# A nanobody interface on the probable transglycosylase RlpA

The surface covered by the nanobody was a patchwork of loops, strands and a little helix, mixing aromatic, aliphatic and charged side chains. It belonged to the probable endolytic peptidoglycan transglycosylase RlpA from Chitinophaga, possibly represented here by a single domain. All structures and binding outcomes were computed by a prediction model, and none was measured experimentally.

Target sequence: MLTGKAGREHTGDEVTVVVPEKKKETGARGVASYYADKFNGRLTANGEVFSNSKMTAAHNTLPLGTYVKVTNLRNGHSVIVRITDRLHRENTRIIDLTKAAARKLGFLTRGLTRVRVETI

Starting nanobody: EVQLVESGGGLVQPGGSLRLSCAASGRTSSLSGIGWFRQAPGQEREFVALIMLSGSTADYSDSAKGRFTISRDNAKNTVYLQMNSLKPEDTGVYFCAAMGKDTRGYEYWGQGTQVTVSS

The two are predicted to dock like this:
Amino acid sequence: MLTGKAGREHTGDEVTVVVPEKKKETGARGVASYYADKFNGRLTANGEVFSNSKMTAAHNTLPLGTYVKVTNLRNGHSVIVRITDRLHRENTRIIDLTKAAARKLGFLTRGLTRVRVETI
Amino acid sequence: EVQLVESGGGLVQPGGSLRLSCAASGRTSSLSGIGWFRQAPGQEREFVALIMLSGSTADYSDSAKGRFTISRDNAKNTVYLQMNSLKPEDTGVYFCAAMGKDTRGYEYWGQGTQVTVSS
Repeated sequence: MLTGKAGREHTGDEVTVVVPEKKKETGARGVASYYADKFNGRLTANGEVFSNSKMTAAHNTLPLGTYVKVTNLRNGHSVIVRITDRLHRENTRIIDLTKAAARKLGFLTRGLTRVRVETI
Repeated sequence: EVQLVESGGGLVQPGGSLRLSCAASGRTSSLSGIGWFRQAPGQEREFVALIMLSGSTADYSDSAKGRFTISRDNAKNTVYLQMNSLKPEDTGVYFCAAMGKDTRGYEYWGQGTQVTVSS
């Protein structure tokens, strides 16, 4: 049932949840980059084997396993990726994506773009 | 350039406890996180826990939650894994691993310490 109405349905944010998902948190903004191919085959922070062909990402604070919607603010495109890895804390980037995700977001050639990251 | 040395493994009965230590030396100021993995014979290396050094955020596998605690000594380059309520399924070689400053994933690995949980 999805009644919700409200555009979504049953899990999470609103229905009966005592605390809605910071719906206003809205999404942190920052710069995204993507992994070099030399990282293929390494274990990510949560122990999965990394591949630039998957739809995954590194983020410093969201729980490992979280799905996020990443929107490229330059062109409006969005993808969904799963957080499997961590970034070094001295980062100037909010998220590092696989090349597959960066290609779908349309910034593979440019190397970097500004994004909004929202938990799902 | 970074060395990781695990210690604290051993033989323990089911229900028992062990505390593993991971001592880091070398250019440790470049490390951003230290984690633990384990590997049973014939199995792939499995994530157990991770602590990020700058924020002290900890992540645990499902099998570790509620029984294991990862912690660090702020003044030393040492990370601990306290393992309680041990089960035979926890048997394996436990490795610590470290994330470097400019790399993704785990760049440095220790040689491992054996944990055996058996009657």

Residues were numbered sequentially along each chain, without an antibody numbering scheme. Each mutant was made from, and compared with, the current lead, which at first was the starting nanobody.

## CDR3 and its neighbouring loops

The first mutant, S32G, S54A, T103V and G105I, was predicted to bind worse. Binder S32 in CDR1 had rested against target H88, and S54 in CDR2 against target R89. In CDR3, T103 had only brushed target F39 and R42, and G105 target L43, T44 and D85. The mutant could not be placed reliably, so its contacts offered no explanation, and the starting design was retained.

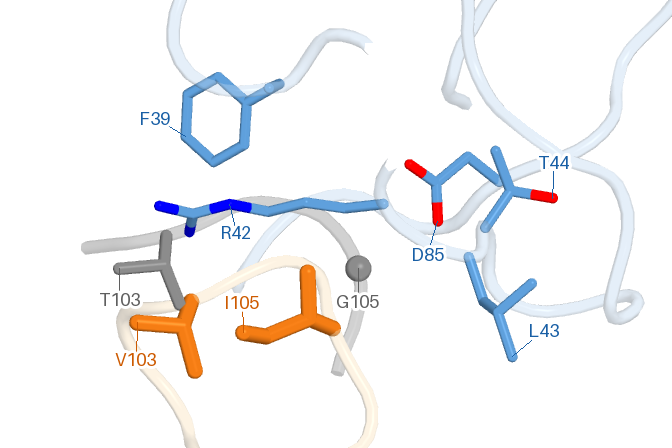
G105I and T103V near target F39, R42, L43, T44 and D85, with old side chains in gray, new ones in orange and target residues in blue. These views use one predicted model apiece and draw its polar contacts as dashes; the text follows the consensus of the predictions, so the two can differ.

The combination M52F, G100H, T103D and R104I ranked far lower and was set aside. Binder M52 had lain against target R86, while G100 had no lasting partner. Binder R104 had contacted target Y35 and F39 and formed a salt bridge with D96, despite the like charge of nearby R93. Isoleucine cannot form that bridge, a plausible cost, but the mutant's position was uncertain and no mutation was isolated.

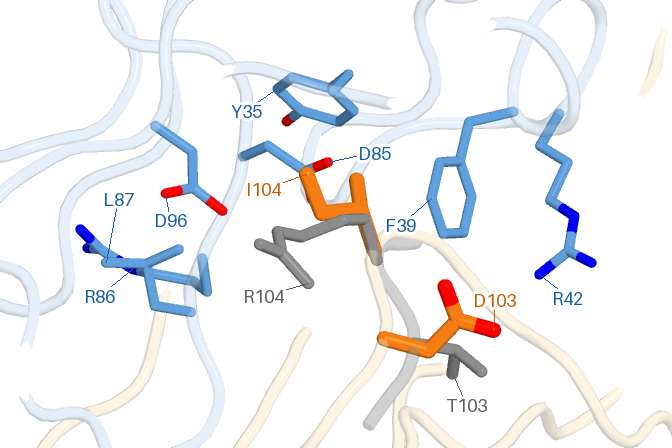
R104I and T103D, laid onto the earlier design's pose, near target Y35, F39, R42 and D96.

S32Q, K101Q, R104E and Y106I together were strongly disfavored by the calculation. Binder S32 and K101 had both touched target H88. Binder Y106 had covered target L43, T44 and A45, with hydrogen bonds to the backbone of L43 and A45. Losing this ring while bringing a negative charge toward target D96 may have undermined CDR3, although no dependable complex emerged to show it.

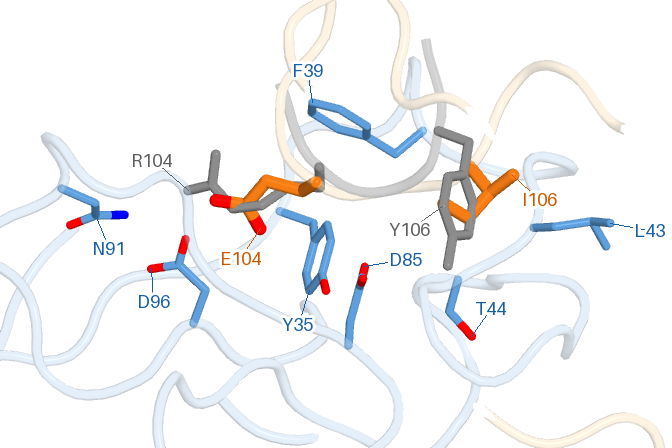
R104E and Y106I with target Y35, F39, L43, T44 and D96.

By the model, a mutant carrying L50S, R104N, G105H and Y106F was also much less likely to bind. It shortened binder L50, which had met target A45, removed the charge at 104, added bulk at 105 and deleted the hydroxyl at 106. With no settled binding mode, these effects could not be separated.

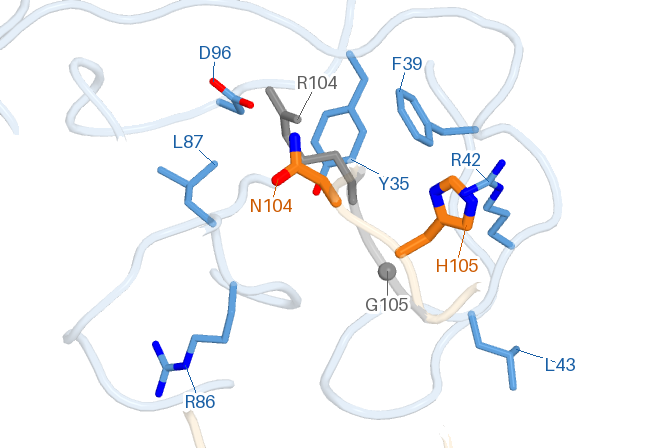
R104N and G105H, laid onto the earlier design's pose, near target Y35, F39, R42, L43 and D96.

The set S32A, S54R, M99W and R104F ranked lower, leaving the starting design in place. Tryptophan enlarged binder M99, which had contacted target A45, and arginine at 54 put a positive charge where serine had met target R89. Phenylalanine at 104 could in principle suit target Y35 and F39, but could not pair with D96. The geometry was too uncertain to test these ideas.

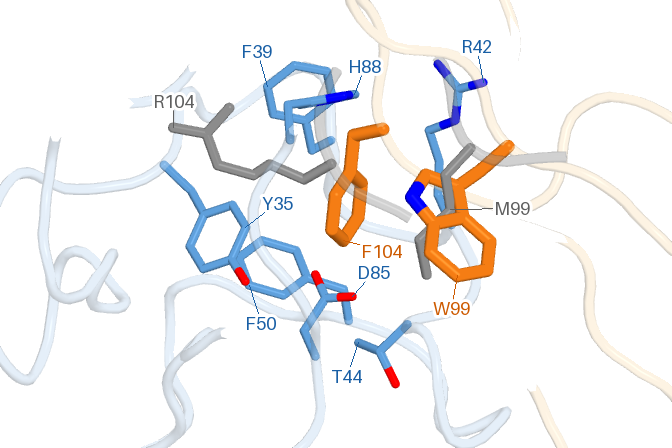
R104F and M99W among target Y35, F39, T44, D85 and H88.

With D102E and G105A, the nanobody was predicted to bind better, and this mutant became the current lead. Neither acid at binder position 102 held a persistent target contact, whereas A105 now sat against target R42. Binder M99 and R104 gained contact with target H88, while S54 lost target R89 and framework W109 lost target L43. The new methyl group may have filled a small gap or steadied the loop, though a contribution from D102E could not be excluded.

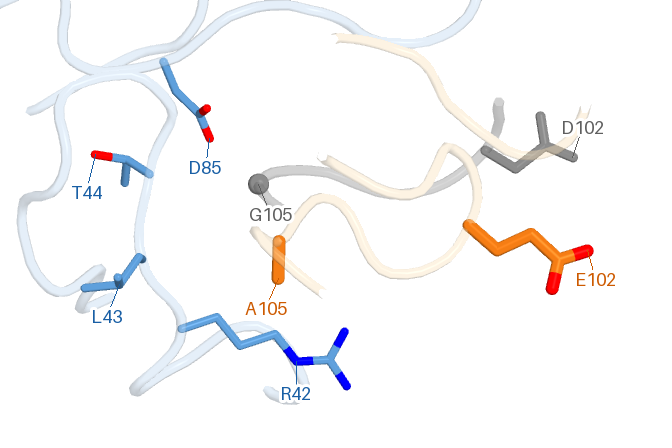
G105A and D102E with target R42, L43, T44 and D85.

## CDR2 and the surface around target R86

L50Y alone ranked higher and was carried forward. Leucine had reached only target A45; tyrosine kept that contact and extended to R86. Binder M52 gained target N60, T57 formed a hydrogen bond to the N60 backbone, and K101 met target H88, while S32, M99 and R104 lost their interactions with H88. A broad aromatic ring probably filled the space between the small alanine and the arginine more fully.

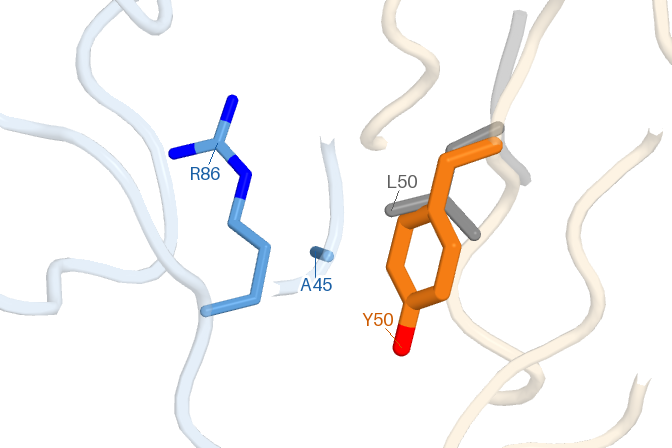
L50Y beside target A45 and R86.

G55Y left the predicted binding essentially unchanged and was not adopted. The binder's glycine had grazed target R89, and the tyrosine leaned on target N60 instead. This position seemed to have room for a large side chain without profiting from it.

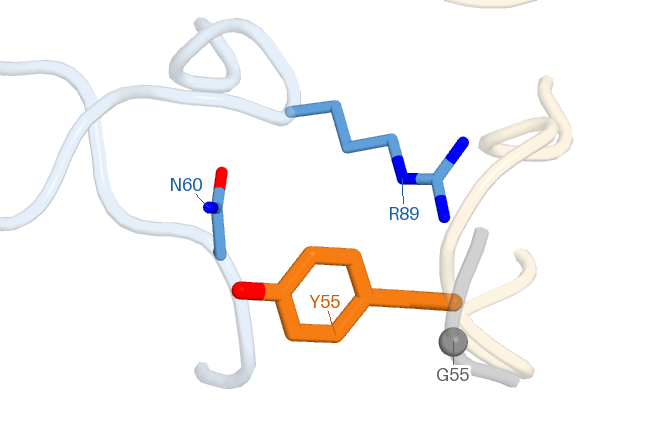
G55Y with target N60 and R89.

M52F, now on its own, was disfavored by the calculation. The binder's methionine had fitted among target N60, R86 and H88. Phenylalanine retained N60 and R86 but traded H88 for R89, and binder T57 lost its hydrogen bond to the N60 backbone. A flexible side chain may have followed this uneven surface better than a rigid ring, and M52 was kept.

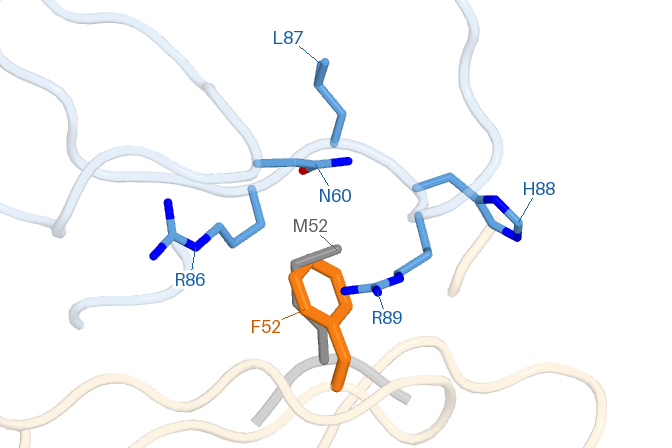
M52F among target N60, R86, H88 and R89.

The conservative mutation D59E made binding less likely, by the model. Binder D59 had touched target L64 and formed a salt bridge with R86. Glutamate preserved both, added contact with P63 and R86, and hydrogen-bonded to the L64 backbone. These contacts did not account for the decline, although a longer side chain might have fitted only with some strain. Aspartate stayed.

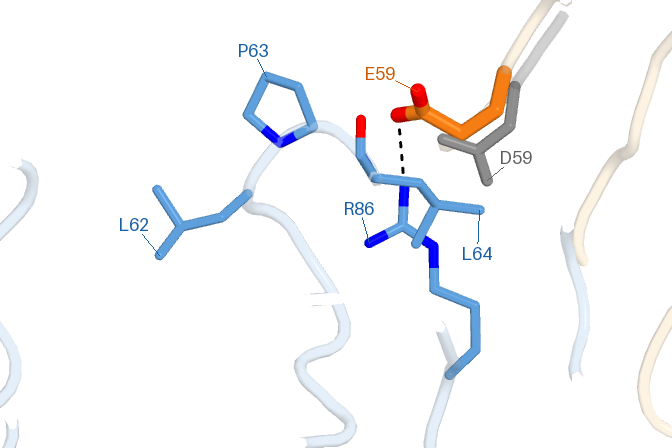
D59E next to target P63, L64 and R86.

## The aromatic patch and the CDR2 contacts

R104K was predicted to bind worse than the current lead. The binder's lysine kept the salt bridge with target D96 and the contact with F39, but no longer reached Y35. Positive charge alone therefore seemed insufficient. Arginine's flat guanidinium group can lie against aromatic rings while pairing with an acid, which probably suited this patch.

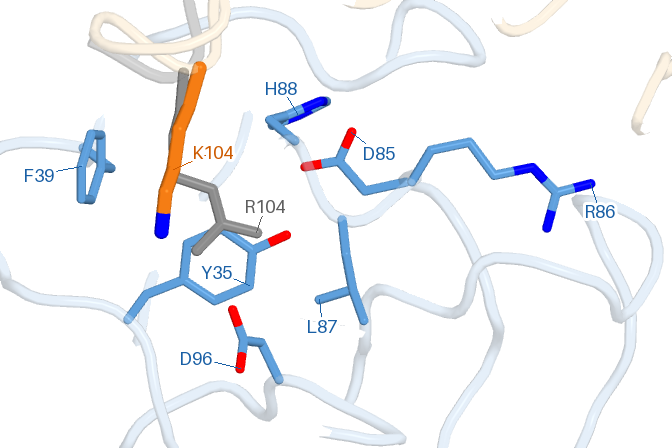
R104K with target Y35, F39 and D96.

The pair Y50F and G55N ranked about level with the current lead, which was retained. Binder F50 still met target A45 but not R86, and N55 found no regular partner. Binder T57 lost its hydrogen bond to target N60, while R104 gained one to the backbone of target R86. Unless the changes offset each other, the ring at 50 mattered more than its hydroxyl, and the T57 bond was dispensable.

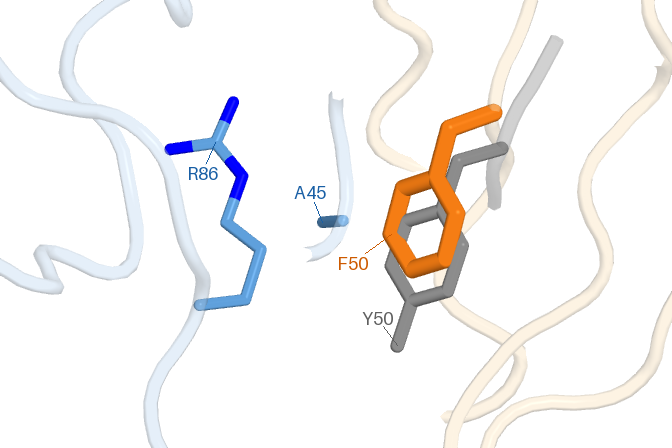
Y50F beside target A45 and R86.

Combining Y50I with R104F was heavily disfavored. It removed both the binder ring that spanned target A45 and R86 and the arginine that linked target Y35, F39 and D96. The model found no convincing arrangement for the complex, so either loss, or both, could have been responsible.

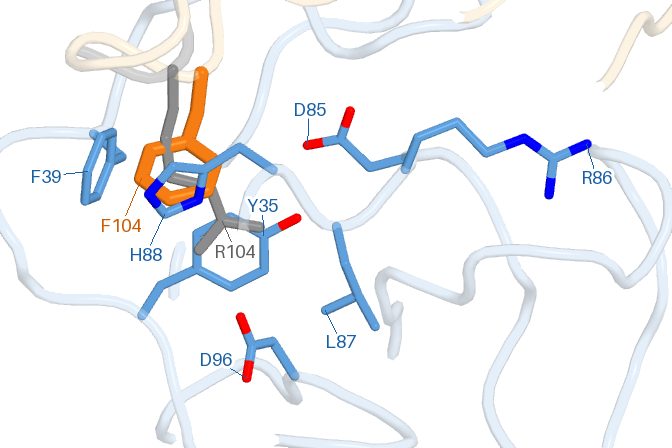
R104F near target Y35, F39 and D96.

A mutant with M52I, D59N, T103L and R104N ranked far below the current lead. It neutralized the binder's partners for target R86 and D96 and put a branched residue in place of M52. It also altered binder T103, which by then made a backbone hydrogen bond with target R42. The lost salt bridges were a likely cause, but no trustworthy structure was available to confirm it.

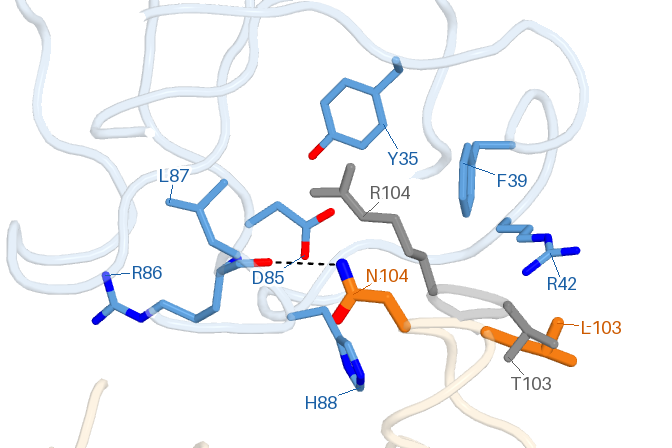
R104N and T103L near target Y35, F39, R42 and D85.

## The target's L43 strand and the flanking loops

S54A, M99K, K101I and A105D together were favored by the calculation, and the mutant became the current lead. Binder M99 had simply touched target A45; K99 lay along T44 and A45, hydrogen-bonded to the L43 backbone and formed a salt bridge with D85. Binder D105 kept the contact with target R42 and added its own hydrogen bond to the L43 backbone.

Binder I101 remained against target H88 but gave up the lysine's salt bridge with E90, and A54 only skimmed target R89. Binder R104 gained a hydrogen bond to target Y35. The new polar network around target L43 and D85 was the likeliest source of the gain, although none of these mutations was tested alone.

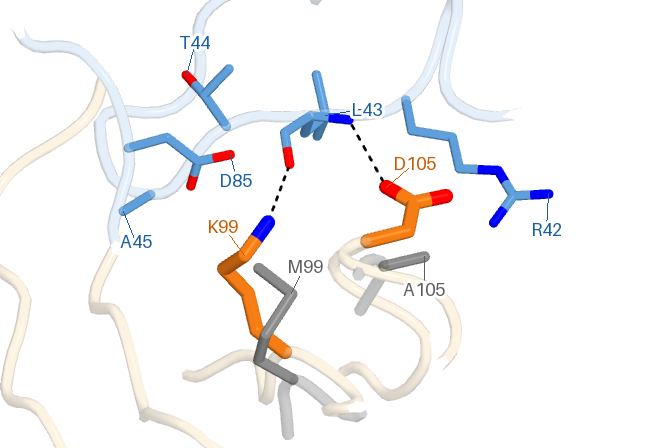
M99K and A105D with target R42, L43, T44, A45 and D85.

S32H with D59I was predicted to bind far worse and was discarded. Binder S32 no longer had a stable target contact, whereas D59 touched target L64, hydrogen-bonded to its backbone and paired with R86. Isoleucine could supply neither polar interaction, which pointed to position 59. However, the mutant could not be positioned with confidence, and the added histidine may also have interfered.

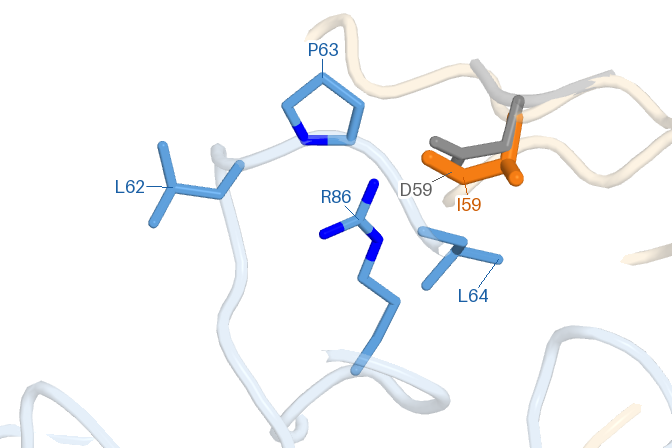
D59I, laid onto the earlier design's pose, near target P63, L64 and R86.

## The interface as a whole

The best design carried L50Y, S54A, M99K, K101I, D102E and G105D, the last introduced by way of alanine. It ranked far higher than the starting nanobody, and its interface was predicted with confidence.

Final nanobody: EVQLVESGGGLVQPGGSLRLSCAASGRTSSLSGIGWFRQAPGQEREFVAYIMLAGSTADYSDSAKGRFTISRDNAKNTVYLQMNSLKPEDTGVYFCAAKGIETRDYEYWGQGTQVTVSS

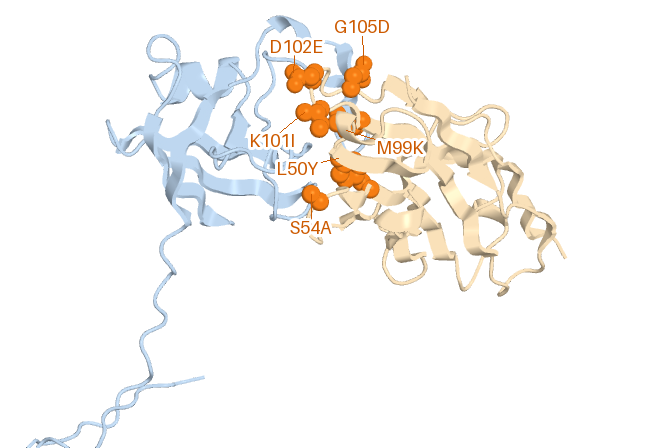
The final complex, with the target in pale blue, the binder in pale orange and side chains that differ from the start as orange spheres.

In CDR3, the predictions favored arginine at 104, facing target Y35, F39 and D96. They also favored, as a group, lysine at 99 toward target D85, isoleucine at 101 against H88 and aspartate at 105 beside R42. Binder T103 and Y106 completed the hydrogen bonding along target R42 to A45, though neither was varied alone, and framework F37 and F47 covered target G47 and N46.

In CDR2, the preference was for an aromatic ring at 50 over target A45, flexible methionine at 52 against N60 and R86, and a short acid at 59 paired with R86. Position 55 tolerated change without predicted benefit. The calculations argued against phenylalanine at 52, glutamate at 59 and lysine at 104, and against any combination tried that removed the charge at 59 or 104.